Biochemist: A glutamate on one of the target's strands sits against the nanobody's CDR3 backbone. What are we looking at?

Structural biologist: An unannotated protein from Cryobacterium mannosilyticum, or possibly one domain of it. Every structure and binding outcome here is a prediction, untested by experiment.

Biochemist: The target's sequence is MRLLQRNKTHLLRGDRGGIALPNDGSLLGNLFESLVALTVRTAAQATGAHVAHLRTRNGDHEVDFIVEGDNGIVAFEVKLSGSIDDDDVKHLVWLRERLGGDLVDAVVITTGPTAYRRKDGIAVVPLALLGA

The starting nanobody, numbered sequentially along its chain, is QVQLVESGGGLVQAGGSLRLSCAASGFSSRYKTMGWYRQAPGKEREFVAAIIWNADMEYYADSVKGRFTISRDNAKNTVYLQMNSLKPEDTAVYYCAVSDTALIASSSTVKYWGQGTQVTVSS

This is the structural model for those sequences.
């Protein structure tokens, strides 16, 4: 069963459906990140918030993107997975320590079915729930 | 109290480079973030890039990521924007901006603006 846009379905089927994209996680991850970024950018534009990309100069830490409203920043990481471990959120934890009260929330966007909050306070949100 | 003076704008061919400078006078340690906006004719000002001064962190808008690099010189209270691989759509007046917080990507969070410097990219 195909659950994605018809024109993109062959690119996301994986290796059993034929030759589409290399069947490694980095290429599929990049496509997933692009879809998440588009979804978030569309919602941010509708609400007057701004999307930006944040990194340290030395490259030790980076966050896929942030959304800045008038009163704070929400930081996002993106994972093509239904499960999240501590390594997946390490940069969000680092960012929270650095920004303090200017960071309102830190979120990992996943392919899982359920939204929940981790014990460390990081939110885990499926992409499907951002668009609704 | 704080005055921001931009320089380094000009006319450049597509694919070329320019380096903008913004010197701050009256700047103090209470200002946390310094960066750049731009405004093309008939459009609203849009965020370009910023650096959080005390945390050495850089922000970039999607449209300039990978092409522009922000940097600073603490001794001169100056921020720089290195603009590479310039495109005609980068044509705009570029404004220096300062914020009291880590927030700078919305114009409502900007505390002080510079006067602007024109960048024109011809094809």
């Amino acid at each position: 069963m195909r659950l994605l846009q018809r024109n993109k379905t062959h690119l996301l089927r994986g290796d059993r459906g034929g030759i589409a994209l290399p069947n490694d996680g980095s290429l599929l991850g990049n496509l997933f990140e692009s879809l998440v970024a588009l979804t978030v950018r569309t919602a941010a534009q509708a609400t007057g918030a701004h999307v930006a990309h944040l990194r340290t100069r030395n490259g030790d830490h980076e966050v896929d993107f942030i959304v800045e409203g008038d009163n704070g920043i929400v930081a996002f990481e993106v994972k093509l997975s239904g499960s999240i471990d501590d390594d997946d959120v390490k940069h969000l934890v680092w960012l929270r320590e650095r920004l303090g009260g200017d960071l309102v929330d830190a979120v990992v966007i996943t392919t899982g079915p359920t939204a929940y909050r981790r014990k460390d306070g990081i939110a885990v949100v499926p992409l499907a729930l951002l668009g609704a | 109290q704080v005055q921001l003076v931009e320089s380094g704008g000009g006319l450049v061919q597509a694919g070329g480079s320019l380096r903008l400078s913004c010197a701050a006078s009256g700047f103090s340690s209470r200002y946390k973030t310094m960066g750049w906006y731009r405004q093309a004719p008939g459009k609203e000002r849009e965020f370009v890039a910023a650096i959080i001064w005390n945390a050495d962190m850089e922000y970039y808008a999607d449209s300039v990521k990978g092409r522009f690099t922000i940097s600073r010189d603490n001794a001169k209270n100056t921020v720089y924007l290195q603009m590479n691989s310039l495109k005609p759509e980068d044509t705009a007046v570029y404004y220096c901006a300062v914020s009291d917080t880590a927030l700078i990507a919305s114009s409502s969070t900007v505390k002080y603006w510079g006067q602007g410097t024109q960048v024109t990219v011809s094809s």

Does T109I, in CDR3, tend to improve or spoil binding?

Structural biologist: It is predicted to spoil it. Thr109 only grazes the target's Glu68 and Asp70, yet with isoleucine no reliable complex emerges. Such light contact doesn't explain the loss.

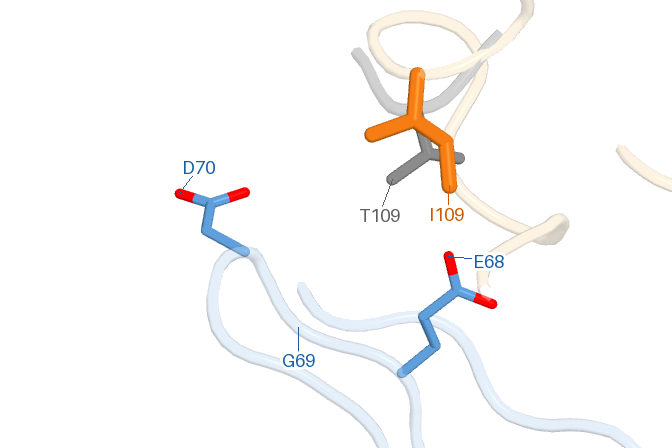
T109I near the target's Glu68, Gly69 and Asp70, with the old side chain gray, the new one orange and target residues blue. Throughout, dashed lines are the polar contacts of just the one model drawn; only those that persist from model to model count as bonds in the text.

Biochemist: True or false: with A105N, also in CDR3, the nanobody is predicted to bind less well.

Structural biologist: True, as modelled. Ala105 rests against the target's His50 and Glu68 and hydrogen-bonds to both through its backbone. Asparagine leaves the pose uncertain, perhaps because a polar amide is costly to bury there.

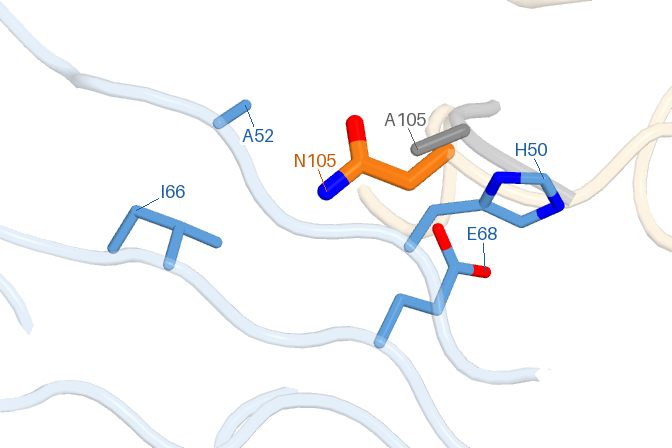
A105N with the target's His50, Ala52, Ile66 and Glu68.

Biochemist: What is expected of A105S with S108I?

Structural biologist: Binding is expected to weaken. Ala105 lies on the target's His50 and Glu68, while Ser108 in CDR3 brushes its Asp70. This candidate has no dependable pose, and either substitution could be responsible.

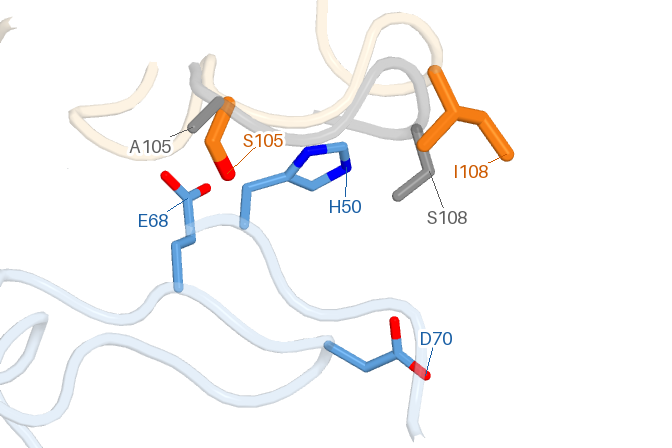
A105S and S108I with the target's His50, Glu68 and Asp70.

Biochemist: Does M57I, in CDR2, help or hurt?

Structural biologist: It is predicted to help, and joins the working design. Methionine reaches the target's helix residues Trp94, Leu95 and Leu99; isoleucine keeps Trp94 and trades the others for Leu54 on a strand. A stiffer, branched side chain may fit better between helix and strand.

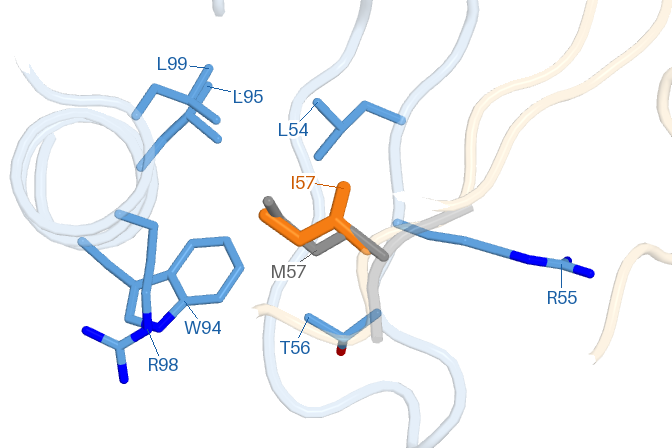
M57I among the target's Leu54, Trp94, Leu95, Arg98 and Leu99.

Biochemist: True or false: adding T109I now weakens predicted binding.

Structural biologist: False; it is predicted to bind about as well, so the working design stands. Ile109 skims the target's Glu68 but no longer Asp70, and the binder's Ser108 loses its hydrogen bond to Asp70. Isoleucine seems to offer this acidic patch little.

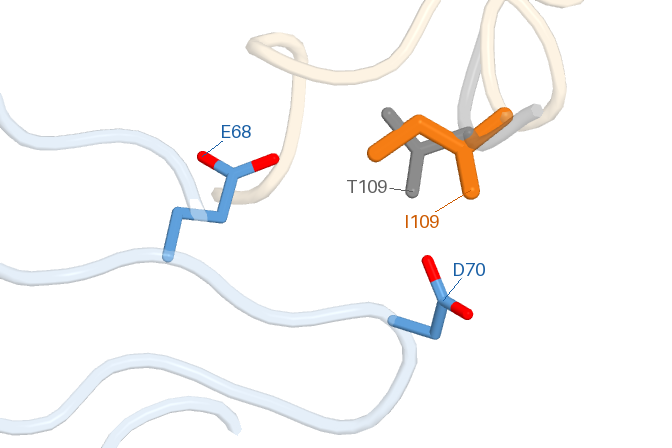
T109I beside the target's Glu68 and Asp70.

Biochemist: What is the forecast for E58V in CDR2 plus L103E in CDR3?

Structural biologist: Predicted binding is greatly impaired, with no credible pose. Glu58 forms a salt bridge with the target's Arg55, and Leu103 nestles against its Gly72, Ile73, Glu68 and Asp102. Losing the bridge or putting a carboxylate among acids could each do harm.

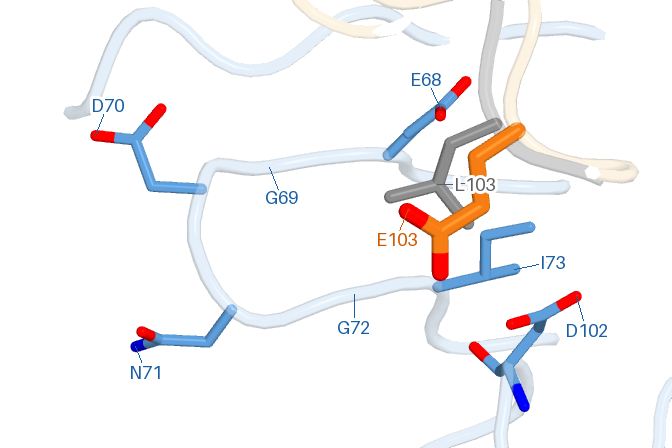
L103E with the target's Glu68, Gly72, Ile73 and Asp102.

Biochemist: Does A105L improve or spoil things?

Structural biologist: It improves predicted binding and is kept. Leucine retains alanine's contacts with the target's His50 and Glu68 and extends to Val51, Ala52 and Ile66, apparently filling a hydrophobic hollow that would suit asparagine poorly. Elsewhere, the binder's Thr109 gains a hydrogen bond to Glu68, while its Lys65 and Ser108 lose theirs to His53 and Asp70.

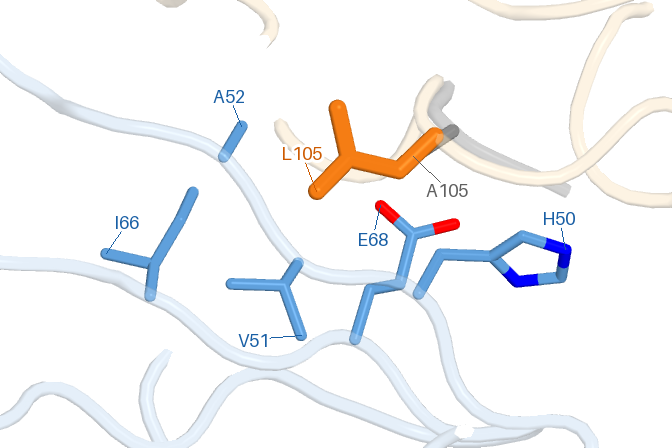
A105L against the target's His50, Val51, Ala52, Ile66 and Glu68.

Biochemist: True or false: I52T in CDR2, with L105N, is expected to bind less well than the working design.

Structural biologist: True, and by a wide predicted margin; the pose becomes unreliable. Ile52 hardly reaches the target's Leu99, whereas Leu105 fills the hollow. I suspect the asparagine, given its earlier result, but I52T may contribute.

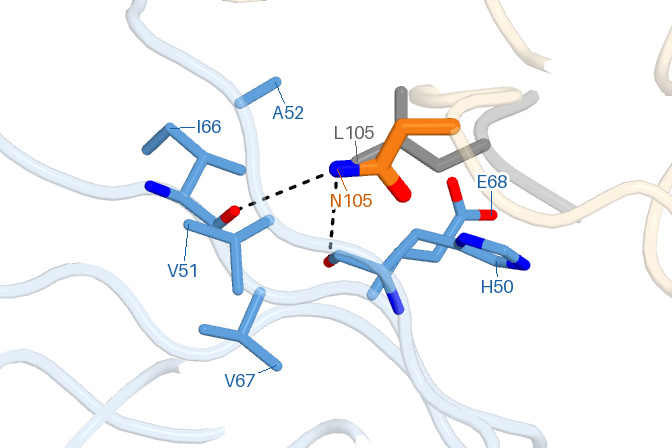
L105N with the target's His50, Val51, Ala52, Ile66, Val67 and Glu68.

Biochemist: What should I expect from E58Y?

Structural biologist: Binding is modelled as weaker. Tyrosine keeps the backbone pairing with the target's Arg55, lies against Thr56 and Arg57, and hydrogen-bonds to Arg57. The salt bridge to Arg55 disappears, though, which suggests that the charge is worth more than those additions.

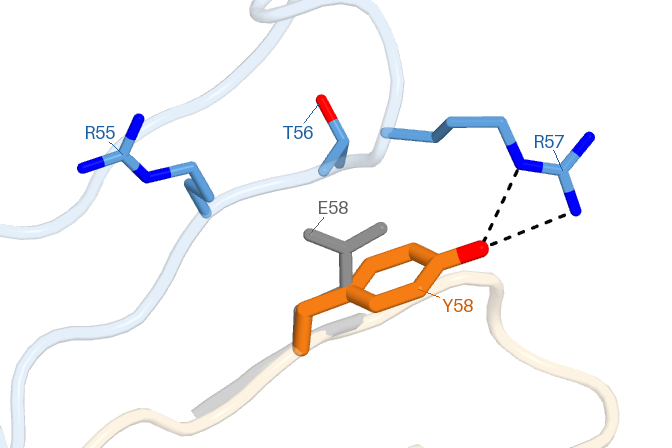
E58Y beside the target's Arg55, Thr56 and Arg57.

Biochemist: Do S108R and T109Y together help or hurt?

Structural biologist: They are predicted to help, and both carry forward. Ser108 has no lasting contact, but arginine forms a salt bridge with the target's Asp70. Tyr109 exchanges threonine's hydrogen bond to Glu68 for packing against it, and bonds to the target's Gly69 backbone. Both look useful, and I can't divide the credit.

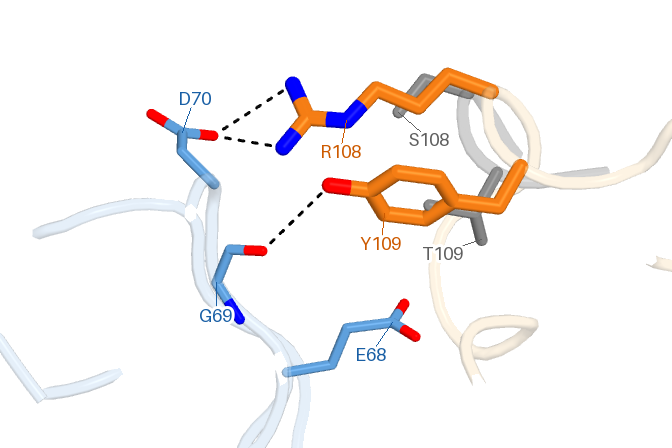
S108R and T109Y with the target's Glu68, Gly69 and Asp70.

Biochemist: True or false: T101S with S106R, both in CDR3, weakens modelled binding.

Structural biologist: True, by prediction. Either residue at 101 just grazes the target's Asp102. Arg106 keeps serine's contacts with His50 and Glu68 and adds a salt bridge to Asp70, but the binder's Lys32 loses its bridge to Asp102. Arg106 might compete with Arg108, though the contacts don't settle the cause.

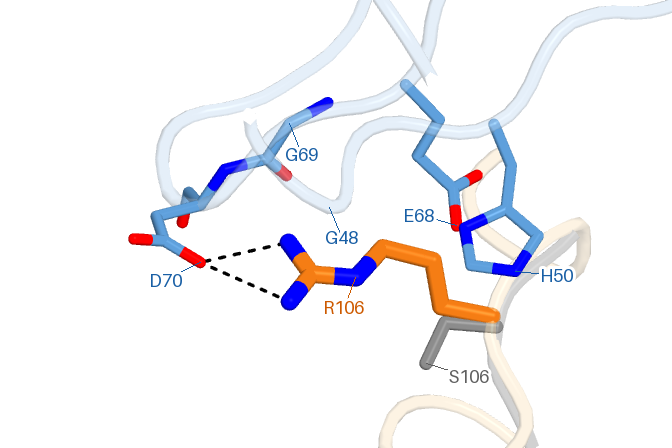
S106R near the target's Gly48, His50, Glu68, Gly69 and Asp70.

Biochemist: What is the expected outcome of T101Y?

Structural biologist: Much poorer predicted binding. Tyrosine gives up threonine's light touch on the target's Asp102. The binder's Ala102 also loses its backbone bond to Asp102, Leu103 its packing on Glu68, and Asp62 its bond to His53. The bulky ring probably displaces the loop.

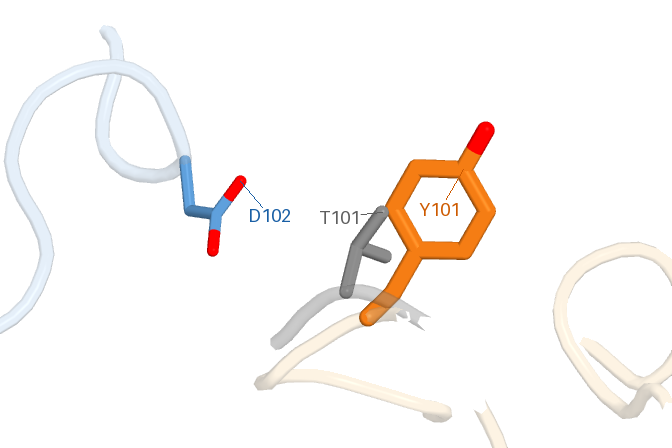
T101Y near the target's Asp102.

Biochemist: Does L103I with L105V tend to improve binding or spoil it?

Structural biologist: It is predicted to spoil it badly, leaving no trustworthy pose. Leu103 sits on the target's Gly72 and Ile73, and Leu105 in the hollow by Ile66. Both replacements are hydrophobic but branch nearer the backbone, so shape probably matters at one position or both.

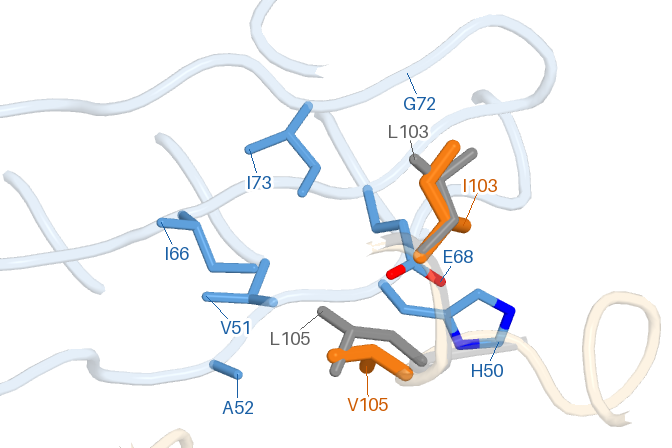
L103I and L105V with the target's His50, Ala52, Ile66, Gly72 and Ile73.

Biochemist: True or false: E58R with L105Y falls short of the working design.

Structural biologist: True; predicted binding is far weaker and the pose unresolved. Arginine replaces the acid paired with the target's Arg55, inviting repulsion, and tyrosine may overfill leucine's hollow. This candidate can't separate the effects.

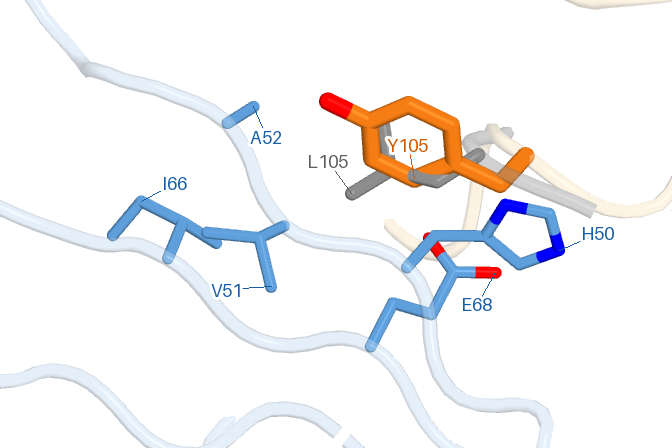
L105Y with the target's His50, Val51, Ala52, Ile66 and Glu68.

Biochemist: What is the outlook for A55E in CDR2 with S106M?

Structural biologist: Binding is predicted to improve, so both stay. Ala55 scarcely meets the target's Arg98, whereas glutamate forms a salt bridge with it. Met106 keeps serine's His50 contact and backbone bond to Glu68, and adds packing on the target's Glu68 and Gly69. Either could drive the gain, which comes despite the binder's Lys32 losing its bridge to Asp102.

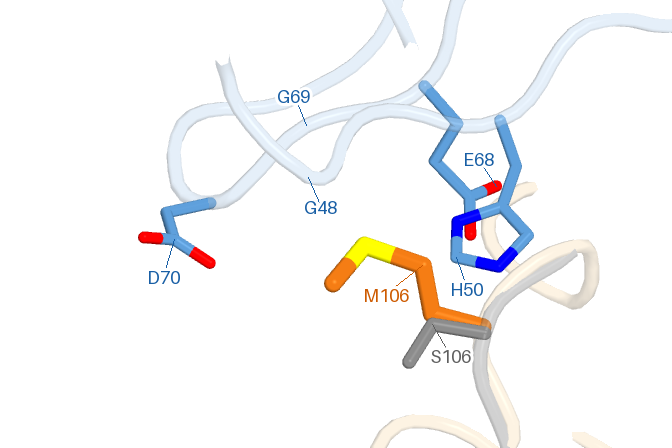
S106M with the target's Gly48, His50, Glu68, Gly69 and Asp70.

Biochemist: Which design comes out best overall?

Structural biologist: That one, carrying A55E, M57I, A105L, S106M, S108R and T109Y. Its interface is confidently modelled, and it is predicted to bind far better than the start. Its sequence is QVQLVESGGGLVQAGGSLRLSCAASGFSSRYKTMGWYRQAPGKEREFVAAIIWNEDIEYYADSVKGRFTISRDNAKNTVYLQMNSLKPEDTAVYYCAVSDTALILMSRYVKYWGQGTQVTVSS

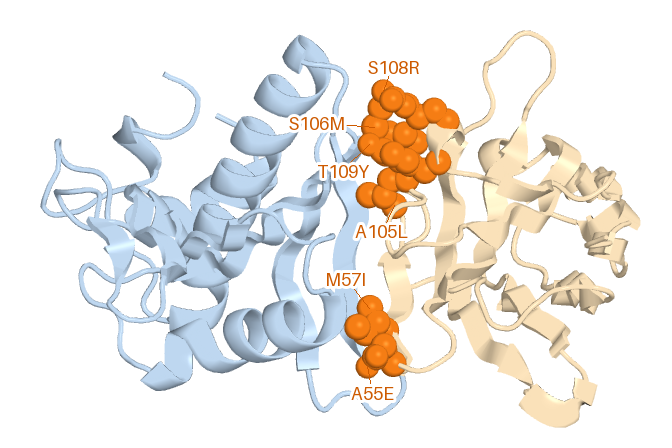
The final complex, with the target pale blue, the binder pale orange and the changed side chains as orange spheres.

Biochemist: So what does this target want from a binder?

Structural biologist: The predictions favor backbone pairing from the binder's Asp56, Glu58 and Tyr60 to the target's Arg57, Arg55 and His53. They favor acids at binder positions 55, 56, 58 and 62, facing Arg98, Arg57, Arg55 and Arg41, and isoleucine at 57 against Leu54 and Trp94.

In CDR3, they favor the backbone of 104 to 106 bonded to the target's Glu68, with leucines at 103 and 105. Met106, Arg108 and Tyr109 suit the stretch from Glu68 to Asp70, though each arrives with another substitution. The predictions disfavor asparagine at 105, a bulky ring at 101 and giving up the acid at 58. Candidates that replace either leucine also fare badly, always alongside a second change.